The target is an MmcQ/YjbR family DNA-binding protein from Lactobacillaceae.

Target sequence: MTRADIISYCVNEYNAVVDHPFKHYPHYAAIRHPNGKWFALVLDVPADRLGRNGHEVLDVVDLKVDPELNAILQEQPGFLPGYHMNKTHWISAVLPDWNTVDQLADLIEGSFNATK

Starting binder sequence: EELIIKKVKKIFKKNKDDPEEVYRELKKLVKEEQKLAKAAGEAPSDAIQQLVIILLAAKRMADRAQERADEER

This is the structural model for those sequences.
Amino acid sequence: MTRADIISYCVNEYNAVVDHPFKHYPHYAAIRHPNGKWFALVLDVPADRLGRNGHEVLDVVDLKVDPELNAILQEQPGFLPGYHMNKTHWISAVLPDWNTVDQLADLIEGSFNATK
Amino acid sequence: EELIIKKVKKIFKKNKDDPEEVYRELKKLVKEEQKLAKAAGEAPSDAIQQLVIILLAAKRMADRAQERADEER
């Protein structure tokens, strides 16, 4: 699964606004409510920074999630503590580990609703 | 794997009209299975991963049921 898949889903389902507000990280994308508040952050991260072998750059999406569910998710492959975020309230999904947006759609909705 | 599926089916059958209880019971099941895998020194299985996906869907259903109840007040 790619960042384009996530971005398209959020635009189509939530009328999301996408921008690149990080001058020093031009590939980081903020996915926002129409009112401008973001609910997802897409990051490009070298694999070794995620504790993996190799140097390929992997896309992750940061999503807001309640602490109890977050603790459950962080024990599973494909999830990591929120990269660059509060690690109690945010989870990172490593996009190459997932096949379809449908696998993450419920989490995306949770983040959208938690950030209104 | 088949035992986990039976437990999931039992949770849904027992609580078919109560999505919040389904979510609560599935959370409990996921935590138990994660604990057993850690005690055995094993990586999480495909079955536990599938169970987590089901848990996320149950969370969504419970949240939507609560929103609908709030609107009818």

All structures and binding outcomes described here are computed predictions, and none has been measured.

## Variant 1: A57T

A57T leaves predicted binding essentially unchanged. In the binder's third helix, A57 already hydrogen-bonds through its backbone to target D106. Threonine keeps that bond and forms another with the same aspartate, without evident benefit. The starting design remains the running best.

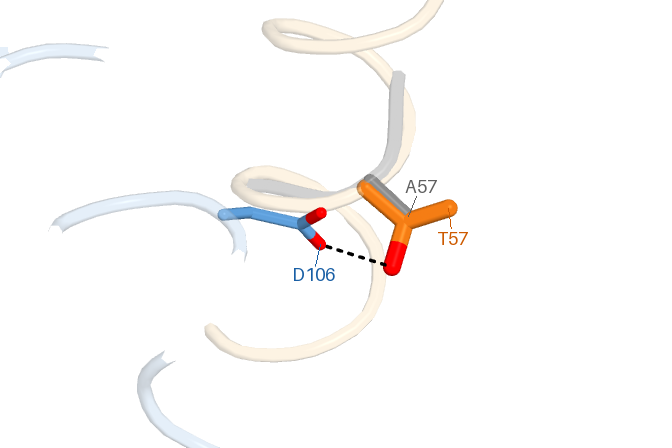
A57T beside target D106, with the old side chain in gray, the new one in orange and the target in blue. In every panel, a dashed line is a polar contact in that particular model; only those that persist from model to model count as bonds in the text.

## Variant 2: L56V+K59L+R64I

L56V+K59L+R64I gives a large predicted loss and is set aside. In helix 3 of the starting binder, L56 rests against target L69 and L107, K59 grazes target D66, and R64 forms a salt bridge with target E109. Removing positive charges beside acidic residues may be costly, but the variant cannot be placed reliably, so its contacts are unknown.

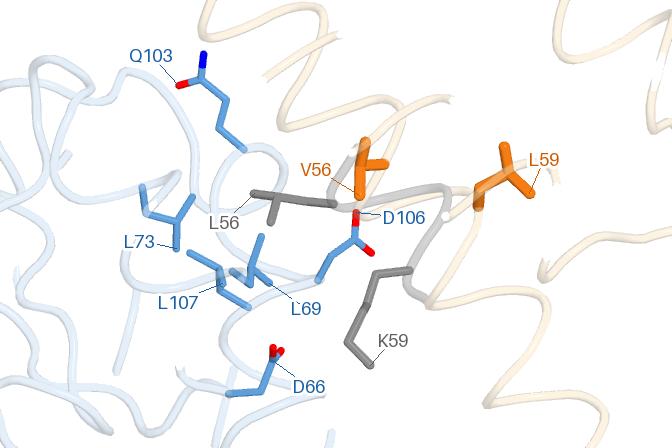
L56V and K59L overlaid on the earlier design's pose, with target D66, L69, L73, Q103, D106 and L107.

## Variant 3: K31E+P44V+I48V

With K31E+P44V+I48V, the modelled interaction gets weaker. Binder residue 31, in helix 2, still touches target I72 but loses its salt bridge to target E68, and binder K27 also loses nonpolar contact with E68. The valines preserve the loop's contact with target P77 and helix 3's marginal one with Q76. Placing a negative charge near E68 is therefore the likeliest cause. The starting design stays.

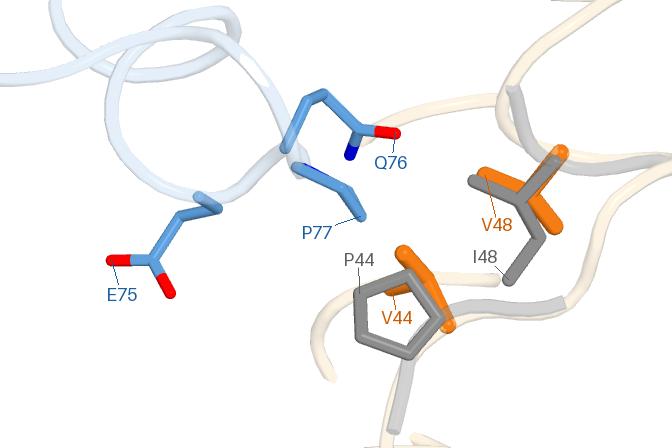
P44V and I48V with target E75, Q76 and P77.

## Variant 4: K27A+L56V

K27A+L56V is predicted to bind better and becomes the running best. Alanine gives up binder K27's salt bridge to target E68, which now hydrogen-bonds to binder Y23. V56 retains target L69 and L107 and adds D106, while binder K59 settles against target D66. Binder I53 loses target W98, and A57 loses its bond to D106.

The smaller side chains may let the helices seat differently, though neither replacement can be credited alone. The result also suggests that L56V by itself does not explain variant 2.

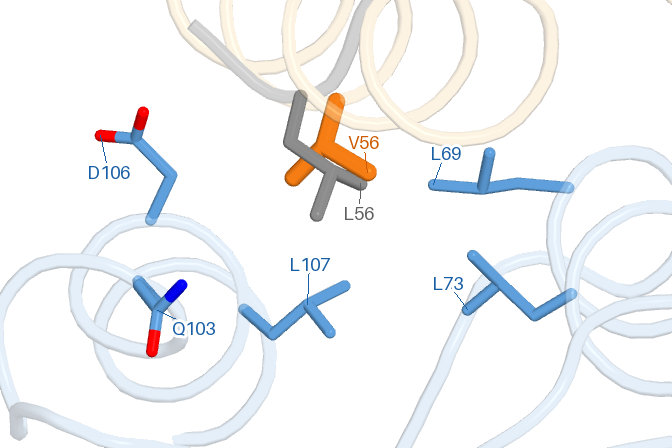
L56V among target L69, L73, Q103, D106 and L107.

## Variant 5: E71A

E71A is level with the running best by the score and is not kept. Neither glutamate nor alanine makes persistent target contact from this position near the end of binder helix 3, consistent with the neutral result.

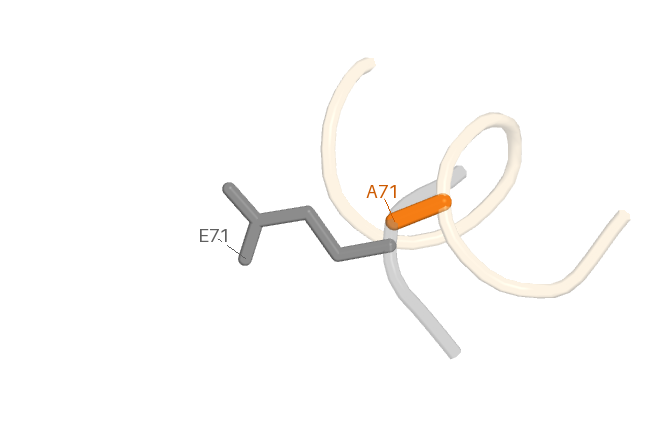
E71A, with no target residue near enough to be drawn.

## Variant 6: Q49M+K59E

Q49M+K59E is computed to be unfavorable and is dropped. Methionine reaches target W98 but cannot reproduce the hydrogen bond from binder Q49 to the backbone of target P77. Binder E59 keeps target L69 but leaves D66, plausibly through repulsion between carboxylates. The bond from binder Y23 to target E68 also disappears.

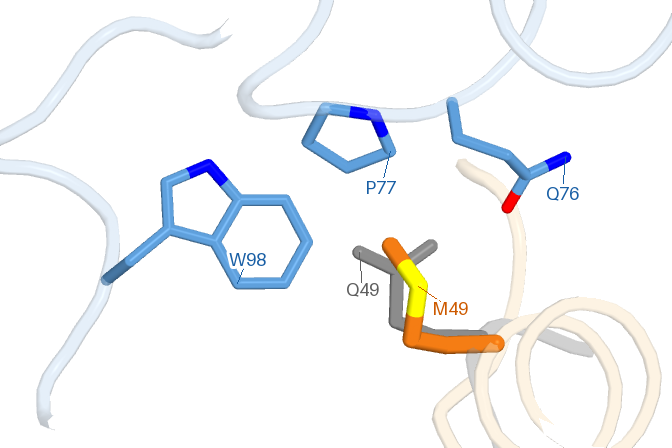
Q49M with target Q76, P77 and W98.

## Variant 7: V56F+R64K

V56F+R64K is inferior by the score, so the running best stands. Phenylalanine keeps target L107 but trades L69 and D106 for L73 and F79, while binder Q49 and I53 gain contact with target W98. Lysine, although still positive, fails to hold binder R64's salt bridge to target E109, and binder Y23 releases target E68. The added hydrophobic contacts apparently do not offset these losses, and arginine's reach may matter.

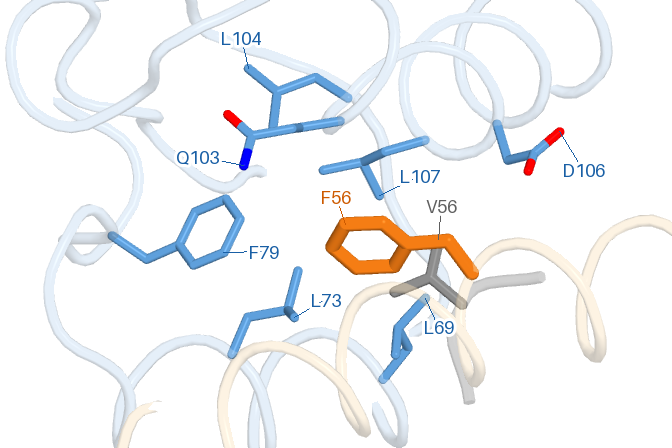
V56F among target L69, L73, F79, Q103, L104, D106 and L107.

## Variant 8: K38Y+R60Y+R64I

K38Y+R60Y+R64I is predicted to bind far worse and is discarded. The salt bridges from binder K38 to target E75 and binder R64 to target E109 both vanish. Y60 still lies against target D106 and E109, but without arginine's charge, and binder Q49 gains target W98. Stripping positive charge from both helices probably suits this acidic surface poorly.

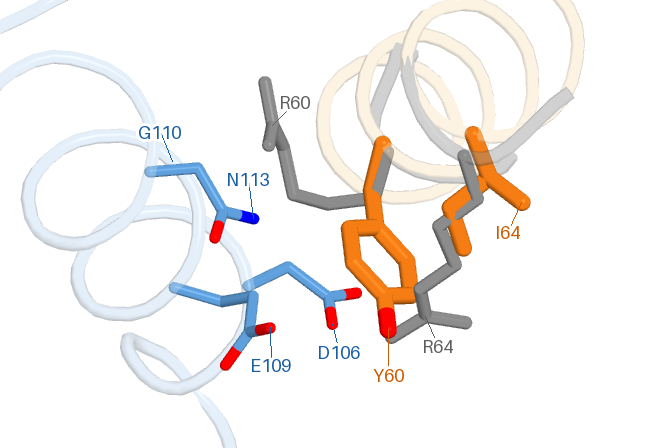
R60Y and R64I with target D106, E109, G110 and N113.

## Variant 9: I48N+Q49P

I48N+Q49P produces a predicted loss and is not retained. Binder residue 48 only brushes target Q76, before and after. Proline removes binder Q49's hydrogen bond to the target P77 backbone, and binder P44 also loses P77. Lacking a hydrogen-bond donor, proline may both disturb the start of helix 3 and loosen its hold on this target loop.

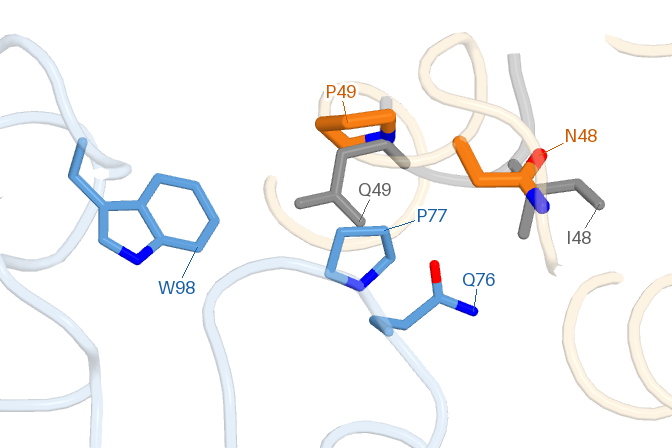
Q49P and I48N with target Q76, P77 and W98.

## Variant 10: K59F+E67F

The modelled interaction gets weaker with K59F+E67F, leaving the running best in place. Binder F59 touches target D66 and L69 just as lysine does, while residue 67 loses its faint contact with target N113. These small differences do not settle the cause, although an aromatic ring cannot complement the charge of D66.

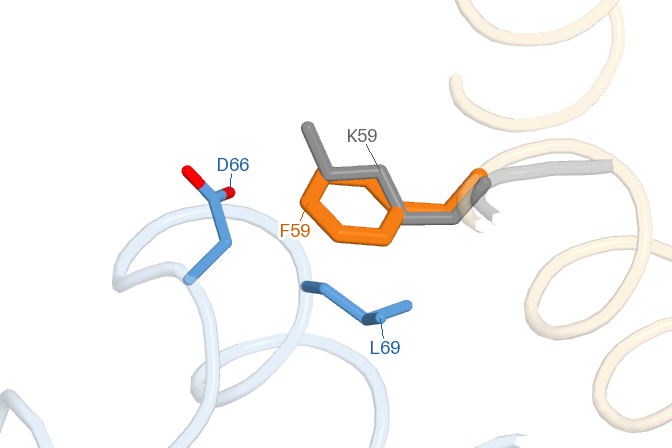
K59F with target D66 and L69.

## Variant 11: P44N+Q49W

P44N+Q49W is predicted to bind worse and is not adopted. Asparagine in the binder's loop only skims target E75 and P77, whereas proline sits against P77. Tryptophan contacts target Q76, F79 and W98 but forfeits the bond to the P77 backbone. A salt bridge also appears between binder E67 and target K116. As in variant 9, a looser hold on P77 may account for the result.

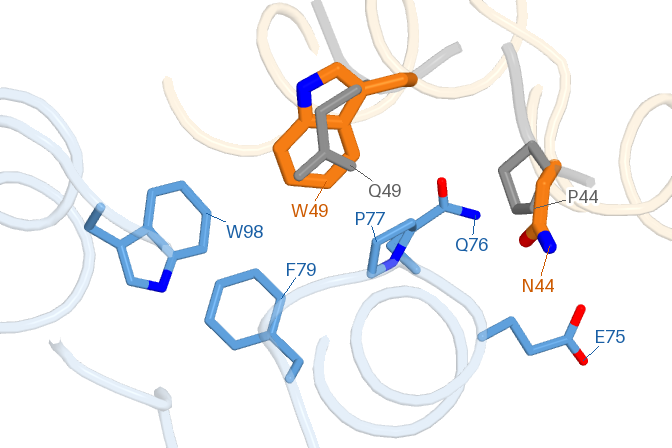
Q49W and P44N with target E75, Q76, P77, F79 and W98.

## Variant 12: K38N+V52M+L55F

K38N+V52M+L55F is computed to be strongly unfavorable and is dropped. In the running best, binder K38 pairs with target E75, V52 meets target Q76, and L55 covers target L69 and I72. Lost charge and crowding by larger side chains are both plausible causes, but the predicted arrangement is too uncertain to show either.

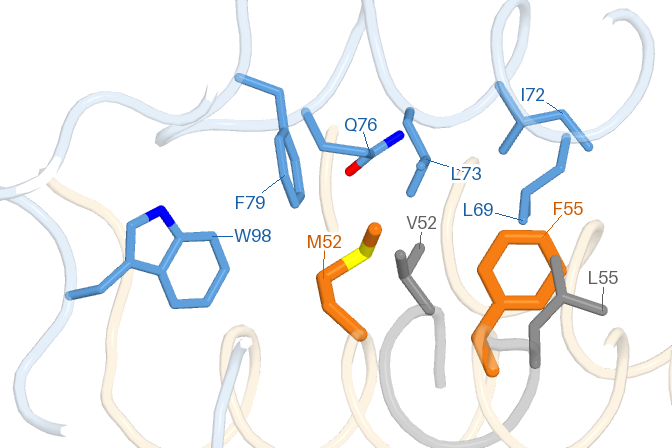
V52M and L55F with target L69, I72, L73, Q76, F79 and W98.

## Variant 13: Q34I+V52A

Q34I+V52A is inferior by the score and is not carried forward. In binder helix 2, isoleucine touches target E75 and Q76 but cannot make glutamine's hydrogen bond to the target I72 backbone. A52 still meets Q76. Binder I53 and V56 gain hydrophobic contacts, but Y23 and Q49 lose their hydrogen bonds and R60 loses nonpolar contact with target D106. Again, nonpolar contact seems a poor substitute for polar anchoring.

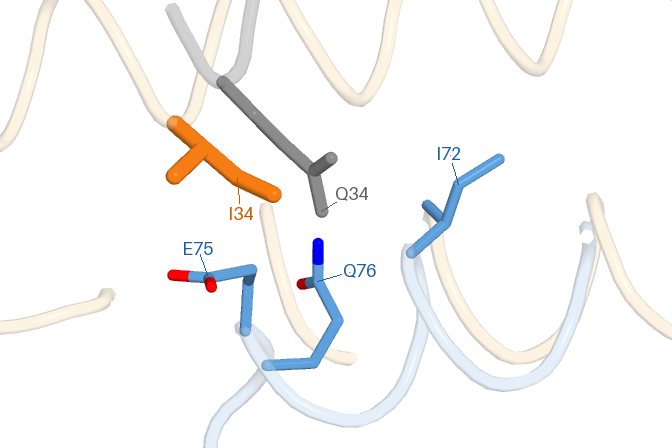
Q34I with target I72, E75 and Q76.

## Variant 14: I5P+L36K+E67M

I5P+L36K+E67M yields a predicted gain and becomes the running best. Binder positions 5 and 36, in helices 1 and 2, stay clear of the target before and after. Methionine lies against target N113, which binder E67 only grazes. Its flexible side chain may fit this edge of the site better, but its effect is not separated from the other replacements.

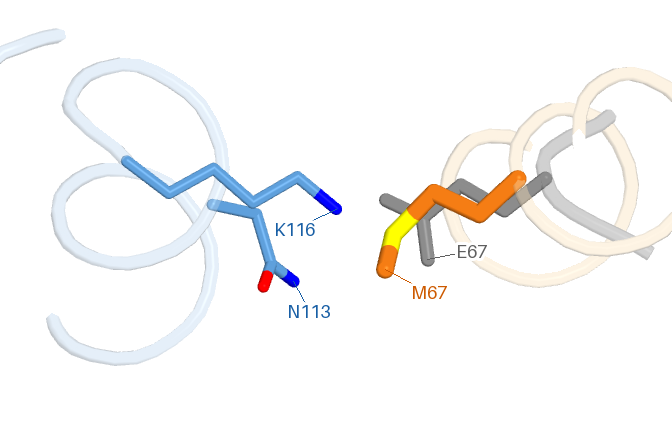
E67M with target N113 and K116.

## Variant 15: V30R+K31N

V30R+K31N brings a large predicted loss and is set aside, with no dependable placement on the target. In the running best, binder V30 lightly touches target I72, while K31 contacts I72 and forms a salt bridge with target E68. Arginine may be too bulky here, and asparagine lacks the charge to pair with E68.

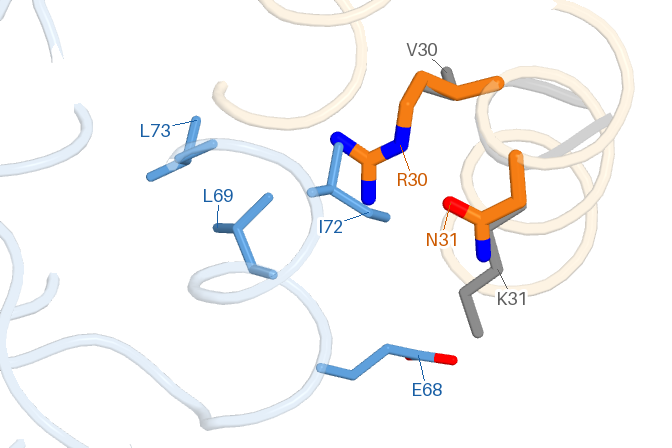
K31N and V30R overlaid on the earlier design's pose, with target E68, L69, I72 and L73.

## Variant 16: V30A

V30A is superior by the score and becomes the running best. Although smaller, alanine makes fuller contact with target I72 than valine does. This lone replacement suggests that less bulk lets binder helix 2 approach more closely, which would also fit the outcome of variant 15.

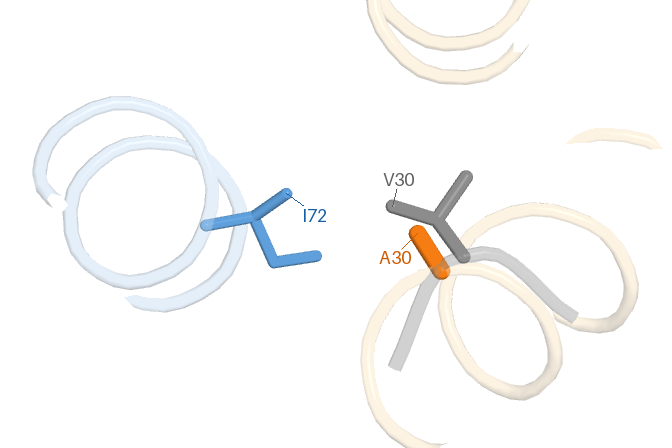
V30A beside target I72.

## Variant 17: M61N+R68A

With M61N+R68A, the modelled interaction gets stronger, and both replacements are kept. Neither position in binder helix 3 has lasting target contact before or after, so the contacts do not explain the gain.

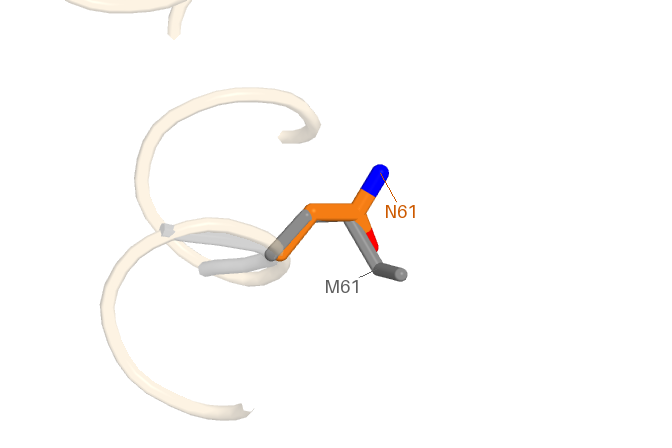
M61N, with no target residue near enough to be drawn.

## Resulting design and target preferences

The overall best design carries I5P+K27A+V30A+L36K+L56V+M61N+E67M+R68A. It is predicted to bind far better than the starting design, and its interface is modelled with confidence.

Final binder sequence: EELIPKKVKKIFKKNKDDPEEVYRELAKLAKEEQKKAKAAGEAPSDAIQQLVIILVAAKRNADRAQMAADEER

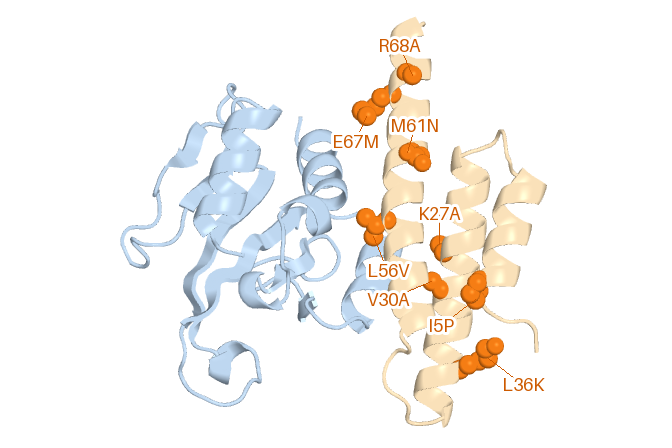
The final complex, with the target in pale blue, the binder in pale orange and side chains that differ from the start as orange spheres.

The predictions favor compact nonpolar side chains over the target's hydrophobic center: binder A30 and V52 against target I72, L55 against L69 and I72, and V56 against L69 and L107. Only position 30 has its size preference isolated by a single replacement.

Around this center, they favor positive side chains facing the target's acids. Binder K31 pairs with E68, K38 with E75, R60 with D106 and R64 with E109, while K59 lies against D66. Binder Y23 and Q34 supply hydrogen bonds to target E68 and the I72 backbone. At the edges, binder M67 meets target N113, and P44 and Q49 rest on the target's Q76–P77 loop. Every variant replacing Q49 is predicted to be worse, although its hydrogen bond is absent from the final model.

The predictions argue against neutralizing or reversing those positive charges, with binder K27 the one lysine whose removal accompanies a gain. They also disfavor adding bulk at the center, or trading polar anchors for hydrophobic contact with target F79 and W98, though these trends rest mostly on combined replacements.